Researcher: The binder covers a helical surface, with both hydrophobic and charged side chains, on the lysozyme inhibitor LprI N-terminal domain-containing protein from Proteobacteria bacterium SG_bin9. It is a nanobody, numbered sequentially rather than by an antibody scheme.

Target: MIAVITGALSVTTPALADCKADLAAVDTSFTETLKRLESVAKGTQAQKCAAYRSHVKIMINGYNVFMRCMSGHEQRENAGQMSDSIGDFNELIKRRCSR

Starting nanobody: QVQLQESGGGLVQAGGSLRVSCAASGRFNFPLTMAWFRQAPGKEREFLAAMDVDGSAYYGDSVRGRFTISRDYAKNSVDLQLDGLRPEDTAVYYCAATVFTRDPDDPKVFKYWGQGTQVTVSS

The two are predicted to dock like this:
């Protein structure tokens, strides 16, 4: 009798459980956001709005990292603060970046 | 949450100058509008200056020409250079911040506030 061998599909992915590195990358992303905002400070409204939208994408990624890498009270506090910040920037985009 | 910390207050002679600084710290929220207010005892909080999301500076009438706001985006900080100081400039100077507002001279629109730094101008 030959048993069906379920070959585990070896999925080579980035280290999904490397939460220390992912959390550090979130912090680095916010430093880079300040540089990006500075680089467009005298630019067009379109350039500023592209930077605001990029910042929102960075914050959404940070939220997802918190949901994966944190739990309990820490997760609720950090993910909540990020969600509030996303809301604030979405309002800025809505009011200053409408076309 | 954004935390604001003022520094640079102190005692200065009339006609002198002082630089007050406000450092914003926060892991996930970057206020794009920053402002300075002051409050003397028994008076309402007074608008001094703001830097809006577009990098434009706004000044209160009483300080126009004497005070200069500047911002360092890399440090996430805002400074107010106080020149030509008079005894009536004696007050607690407050840093305020929010992401966006249409009314940067209205203290009610600011989400974050520092604890204040005392500026005292002697005769």
């Amino acid at each position: 009798m030959i048993a069906v061998i379920t070959g585990a599909l070896s999925v080579t992915t980035p280290a999904l459980a490397d939460c220390k590195a992912d959390l550090a990358a979130v912090d680095t992303s916010f430093t880079e956001t300040l540089k990006r905002l500075e680089s467009v400070a005298k630019g067009t409204q379109a350039q500023k709005c592209a930077a605001y939208r990029s910042h929102v994408k960075i914050m959404i990624n940070g939220y997802n990292v918190f949901m994966r890498c944190m739990s309990g009270h820490e997760q609720r506090e950090n993910a909540g603060q990020m969600s509030d910040s996303i809301g604030d920037f979405n309002e800025l985009i809505k009011r200053r970046c409408s076309r | 949450q954004v935390q604001l910390q003022e520094s640079g207050g102190g005692l200065v002679q009339a006609g002198g100058s002082l630089r007050v600084s406000c450092a914003a710290s926060g892991r996930f929220n970057f206020p794009l509008t920053m402002a300075w207010f002051r409050q003397a005892p028994g008076k309402e909080r007074e608008f001094l200056a703001a830097m809006d999301v577009d990098g434009s500076a706004y000044y209160g009438d009483s300080v126009r020409g004497r005070f200069t706001i500047s911002r360092d985006y890399a440090k996430n900080s805002v400074d107010l250079q106080l020149d030509g100081l008079r005894p009536e400039d004696t007050a607690v100077y407050y840093c305020a911040a929010t992401v966006f507002t249409r009314d940067p001279d209205d203290p009610k629109v600011f989400k974050y506030w520092g604890q204040g730094t005392q500026v005292t101008v002697s005769s």

Modeller: Every structure and outcome here is computed, and none is measured. Each round is compared with the baseline, the best design so far.

Researcher: What do the mutations L32M and V99W do to predicted binding?

Modeller: They impair it. In the baseline, Leu32 in CDR1 rests on the target's Tyr52 and Phe89, and Val99 in CDR3 on its Asp88 and Phe89. The variant has no reliable pose. Tryptophan may crowd this patch, but the pair cannot be separated.

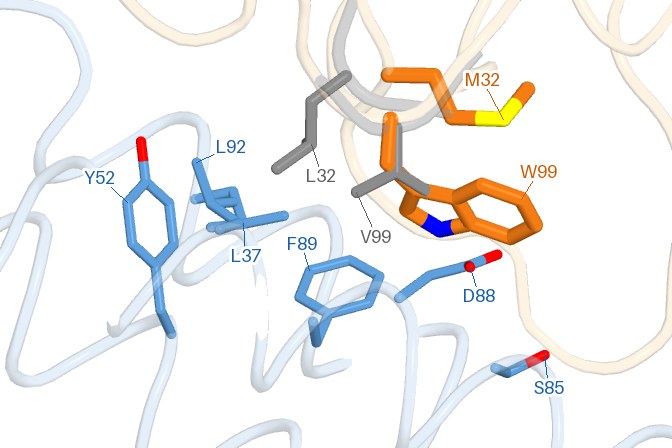
V99W and L32M overlaid on the earlier pose near target Tyr52, Asp88 and Phe89, with old side chains gray, new ones orange and target residues blue. Only one of the repeated predictions is pictured each time, with dashes for its possible hydrogen bonds; the description keeps to bonds found in a majority of the models.

Researcher: With D54V and R102Q, how would the nanobody fare?

Modeller: Likely worse, with no dependable pose. Asp54 in CDR2 forms a salt bridge with the target's Arg96, which valine cannot do. Arg102 in CDR3 lies against the target's Arg95, so glutamine removes a like charge, but the pair still loses.

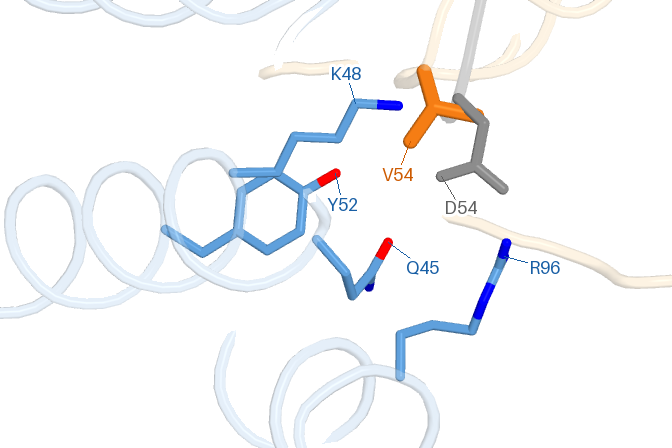
D54V overlaid on the earlier pose near target Lys48 and Arg96.

Researcher: Does L32I make it a less effective binder?

Modeller: Yes, it is predicted to be less effective, and its placement is uncertain. Isoleucine is equally large but branches nearer the backbone, so the fit against target Tyr52 and Phe89 probably depends on leucine's shape.

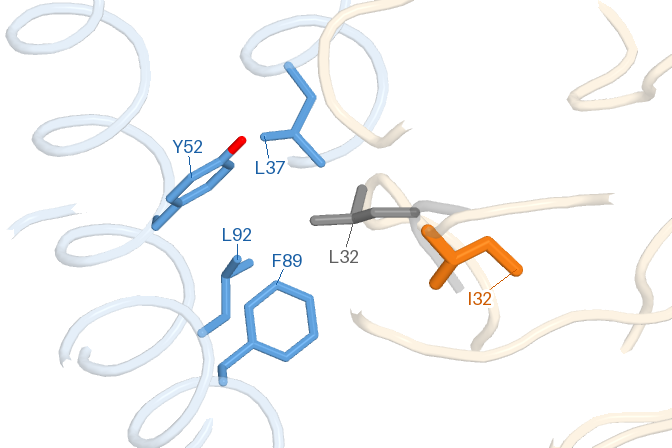
L32I overlaid on the earlier pose near target Tyr52 and Phe89.

Researcher: Would D54Y with R102Q count as affinity maturation?

Modeller: No, predicted affinity erodes sharply, and no convincing pose emerges. Tyrosine also gives up the salt bridge to target Arg96. With Gln102 common to both pairs, it seems even less suitable than valine, perhaps through bulk.

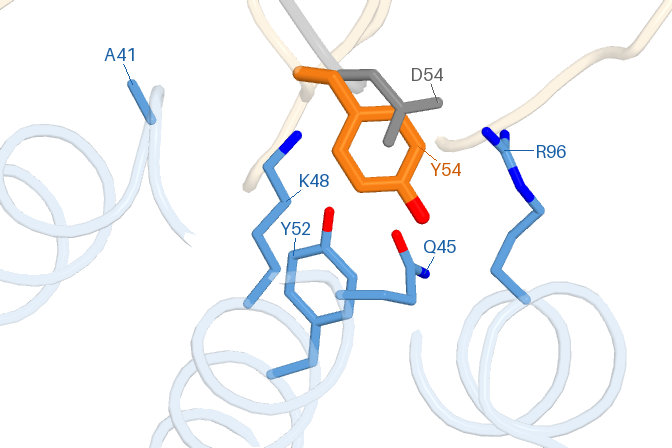
D54Y overlaid on the earlier pose near target Lys48, Tyr52 and Arg96.

Researcher: Is R27A with F100Y worth pursuing?

Modeller: Not for binding, which is predicted to be about unchanged. In CDR1, Arg27 pairs with the target's Asp27, whereas alanine only grazes its Asn78. In CDR3, Tyr100 keeps phenylalanine's contacts with target Leu92 and Arg95 and adds Glu91. The pose shifts, the nanobody's Leu32 loses its packing, and its Asp52 bridges to target Arg96. Gains may offset losses, and the original baseline stays.

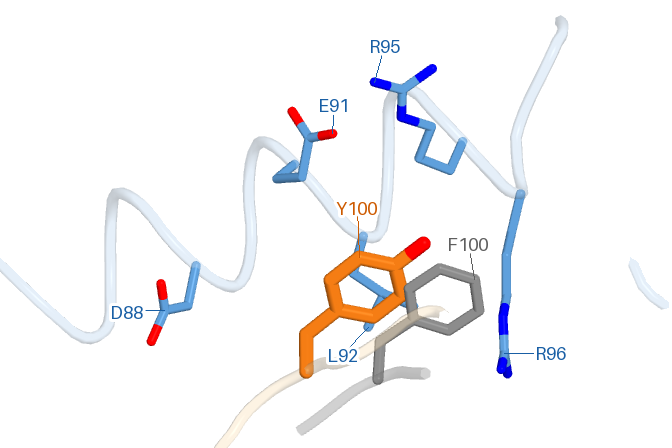
F100Y beside target Glu91, Leu92 and Arg95.

Researcher: What does R102N do on its own?

Modeller: It leaves predicted binding much the same. Asparagine removes the like charge beside target Arg95 but hardly reaches that residue. The pose moves, and the nanobody's Asn29 loses its hydrogen bond to target Ser85. This tolerance points toward Asp54 as the costly loss in the earlier pairs, though glutamine alone is untested.

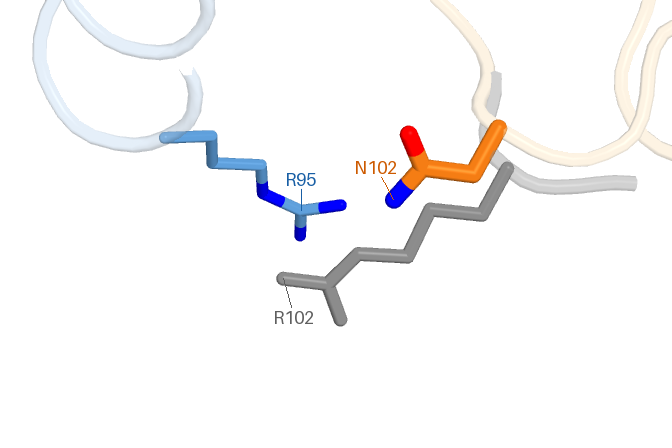
R102N beside target Arg95.

Researcher: How would a nanobody carrying F28D and F30S compare?

Modeller: Likely worse, without a trustworthy pose. In CDR1, Phe28 sits against the target's Phe30, Phe66 and Met82, and the nanobody's own Phe30 against target Leu34. Small polar replacements presumably cover these greasy surfaces poorly, though either could be responsible.

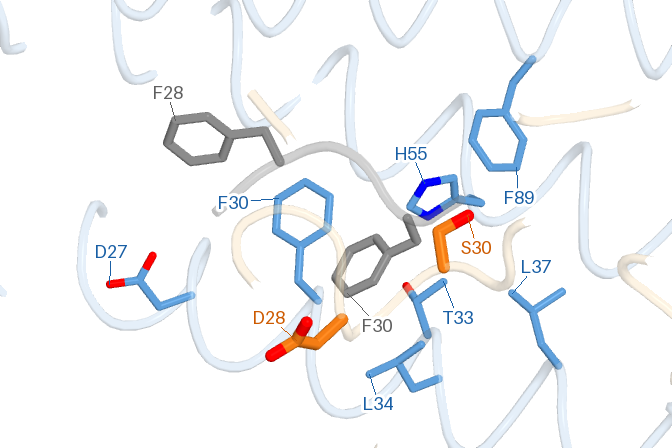
F28D and F30S overlaid on the earlier pose near target Asp27, Phe30 and Leu34.

Researcher: Is R102P less effective at binding?

Modeller: No, it is predicted to be about equally effective, so the baseline stands. Proline only brushes target Arg95. In a shifted pose, the nanobody's Arg27 trades target Asp27 for Glu74, and its Phe28 leaves target Met82 and gains Leu23 and Val26. Arg102 again looks dispensable.

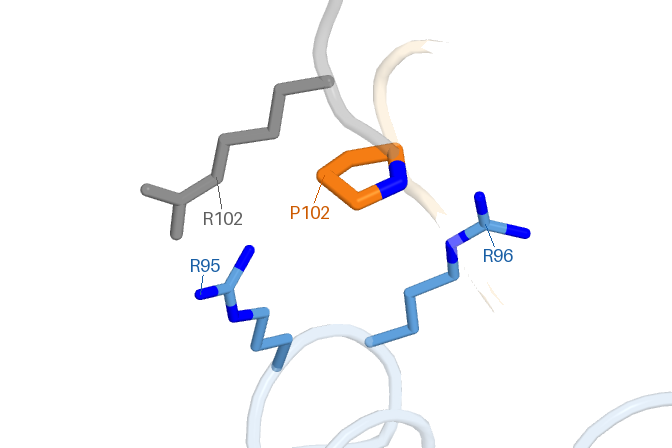
R102P near target Arg95 and Arg96.

Researcher: Would F28Y with N29Y mature affinity?

Modeller: Yes, predicted affinity rises, and this becomes the baseline. Tyr28 keeps the hydrophobic contacts, adds target Asn78, and hydrogen-bonds to target Asp27 and, through the backbone, Gln81. Where Asn29 bonds to target Ser85, Tyr29 lies along Asp84, Ser85 and Asp88 and hydrogen-bonds to Asp88. A ring with a hydroxyl plausibly suits such mixed surfaces, but neither mutation can take sole credit.

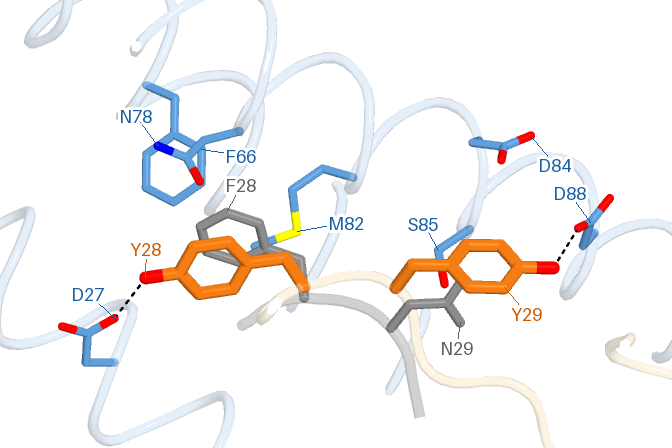
F28Y and N29Y among target Asp27, Phe66, Met82, Ser85 and Asp88.

Researcher: Is the R27E variant worth pursuing?

Modeller: No, it is predicted to bind far worse, with no settled pose. Arg27 has a salt bridge to target Asp27 and a backbone hydrogen bond to target Gln81. Since alanine is tolerated in the earlier pair, repulsion from nearby target acids is a likelier cause than the lost bridge alone.

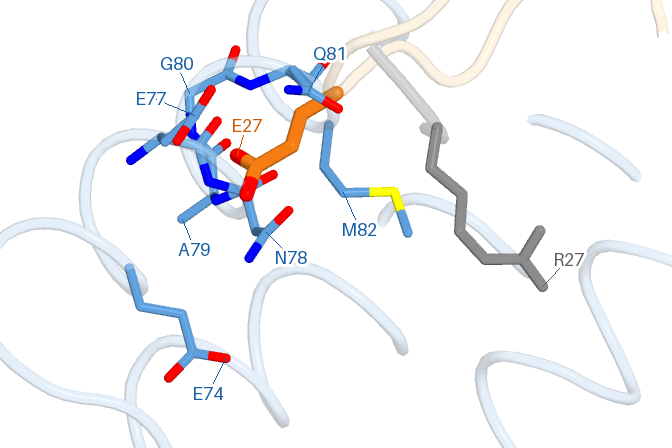
R27E overlaid on the earlier pose near target Glu74, Glu77 and Gln81.

Researcher: What is the effect of V99S?

Modeller: It greatly enhances predicted binding and joins the baseline. Valine touches target Asp88, Phe89 and Leu92, while serine keeps only Asp88. The nanobody's Lys111 loses its salt bridge to Asp88, but CDR2 gains: Asp52 bridges to target Arg96, Val53 meets target Phe89, and Asp54 meets target Lys48. A smaller residue may let the loops seat better.

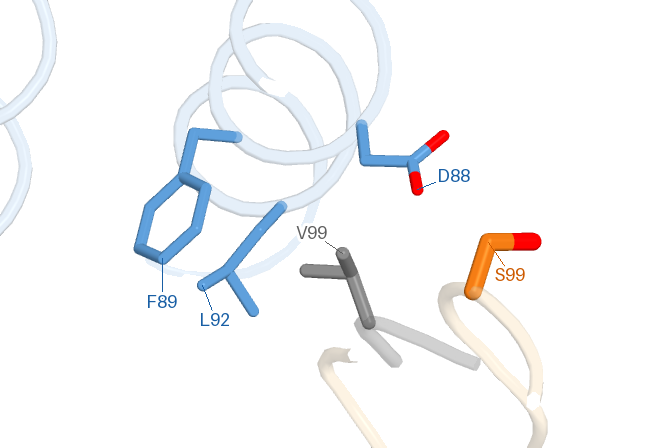
V99S beside target Asp88, Phe89 and Leu92.

Researcher: How would the nanobody fare with Y28H?

Modeller: Likely far worse. Histidine holds no lasting contact where tyrosine engages target Asp27, Phe30, Phe66 and Met82. The pose shifts, and the nanobody's Tyr29 moves onto those phenylalanines. A smaller, more polar ring seems a poor match for this patch.

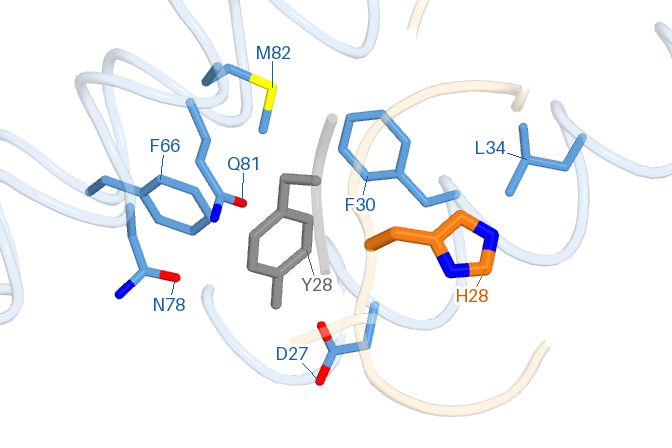
Y28H near target Asp27, Phe30, Phe66 and Met82.

Researcher: Does Y29D make binding less effective?

Modeller: Yes, much less, by prediction. Tyr29 spans target Gln81, Asp84, Ser85 and Asp88, while aspartate retains only Gln81. It loses the hydrogen bond to Asp88 and brings negative charge to an acidic stretch, which probably repels it.

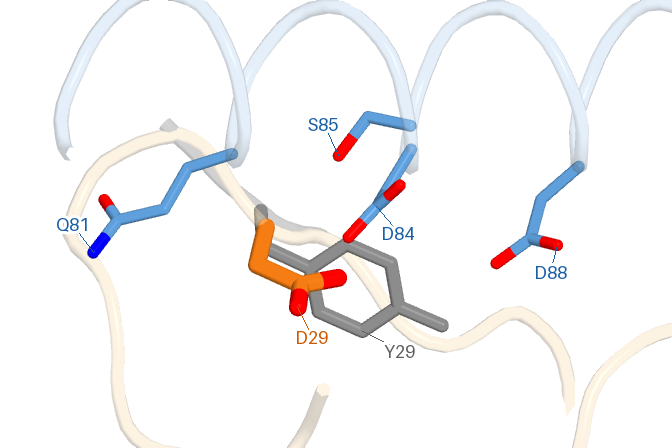
Y29D beside target Gln81, Asp84, Ser85 and Asp88.

Researcher: Would Y28G be an affinity-maturing mutation?

Modeller: No, it erodes predicted affinity. Without the ring, position 28 only skims target Phe30, Met59, Met82 and Ser85, and the neighbouring Tyr29 loses its hydrogen bond to target Asp88. The ring probably steadies the loop, although the contacts do not clearly explain why glycine costs less than histidine.

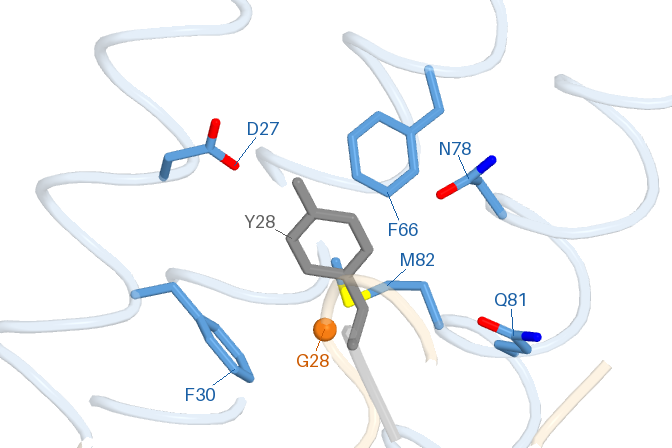
Y28G near target Phe30, Phe66 and Met82.

Researcher: Is F30L worth pursuing?

Modeller: Yes, it is predicted to bind better and becomes the baseline. The nanobody's Phe30 packs against target Leu34 and Phe89, whereas leucine lightly touches those, Leu37 and Ser85. Its Arg27 gains contact with target Phe30, while Tyr28 loses the hydrogen bond to target Asp27. A smaller hydrophobic residue may fit more easily, but the contacts offer no clear explanation.

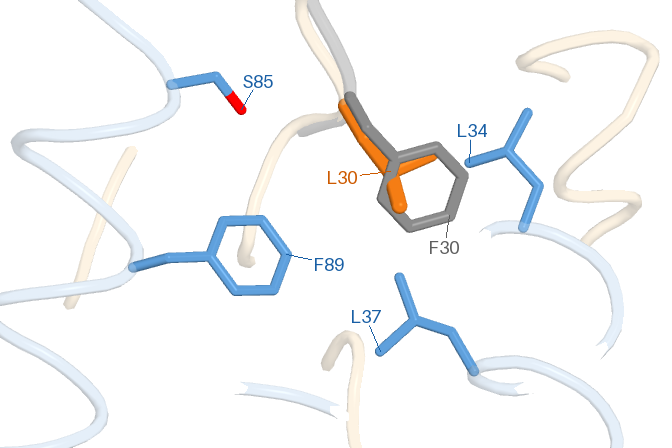
F30L among target Leu34, Leu37, Ser85 and Phe89.

Researcher: What does S99A do to binding?

Modeller: It leaves predicted binding about level, so serine stays. Alanine rests on target Asp88, which serine now only grazes. Small size therefore seems to matter more than the hydroxyl.

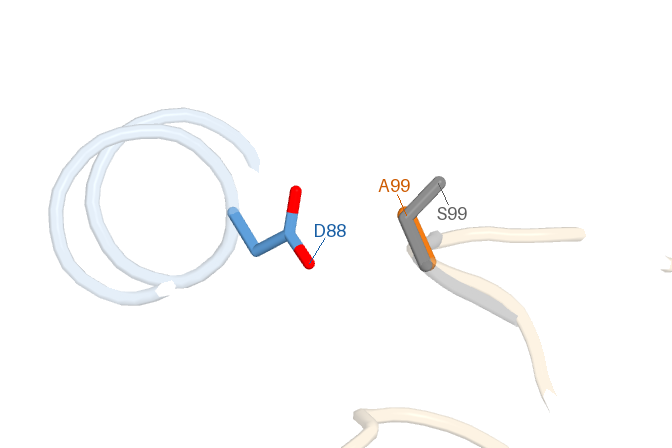
S99A beside target Asp88.

Researcher: Which design is best overall?

Modeller: The one carrying F28Y, N29Y, V99S and F30L. It is predicted to bind far better than the start, with a confidently modelled interface.

Final nanobody: QVQLQESGGGLVQAGGSLRVSCAASGRYYLPLTMAWFRQAPGKEREFLAAMDVDGSAYYGDSVRGRFTISRDYAKNSVDLQLDGLRPEDTAVYYCAATSFTRDPDDPKVFKYWGQGTQVTVSS

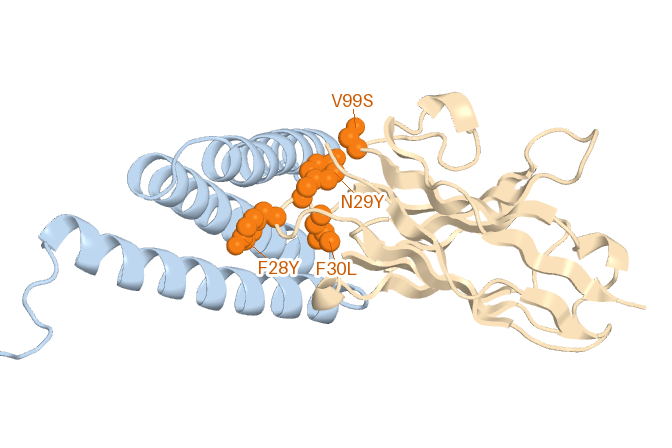
The whole final complex, with the target pale blue, the nanobody pale orange and side chains that differ from the start as orange spheres.

Researcher: What does this target want from a binder?

Modeller: The predictions favor an interface led by CDR1. Position 28 suits a large aromatic ring against target Phe30, Phe66 and Met82, and position 29 a tyrosine along the acidic stretch at target Asp84 and Asp88. Leucine is preferred at positions 30 and 32, and Arg27 complements the target's Asp27. In CDR2, Asp52 and Asp54 pair with target Arg96. In CDR3, the predictions favor a small residue at 99 and keep an aromatic one at 100 against target Leu92 and Arg95, while 102 tolerates change.

They disfavor acids at nanobody positions 27 and 29, histidine or glycine at 28, and isoleucine at 32. On the weaker evidence of paired mutations, they also argue against replacing Asp54, enlarging position 99, or making both 28 and 30 small and polar.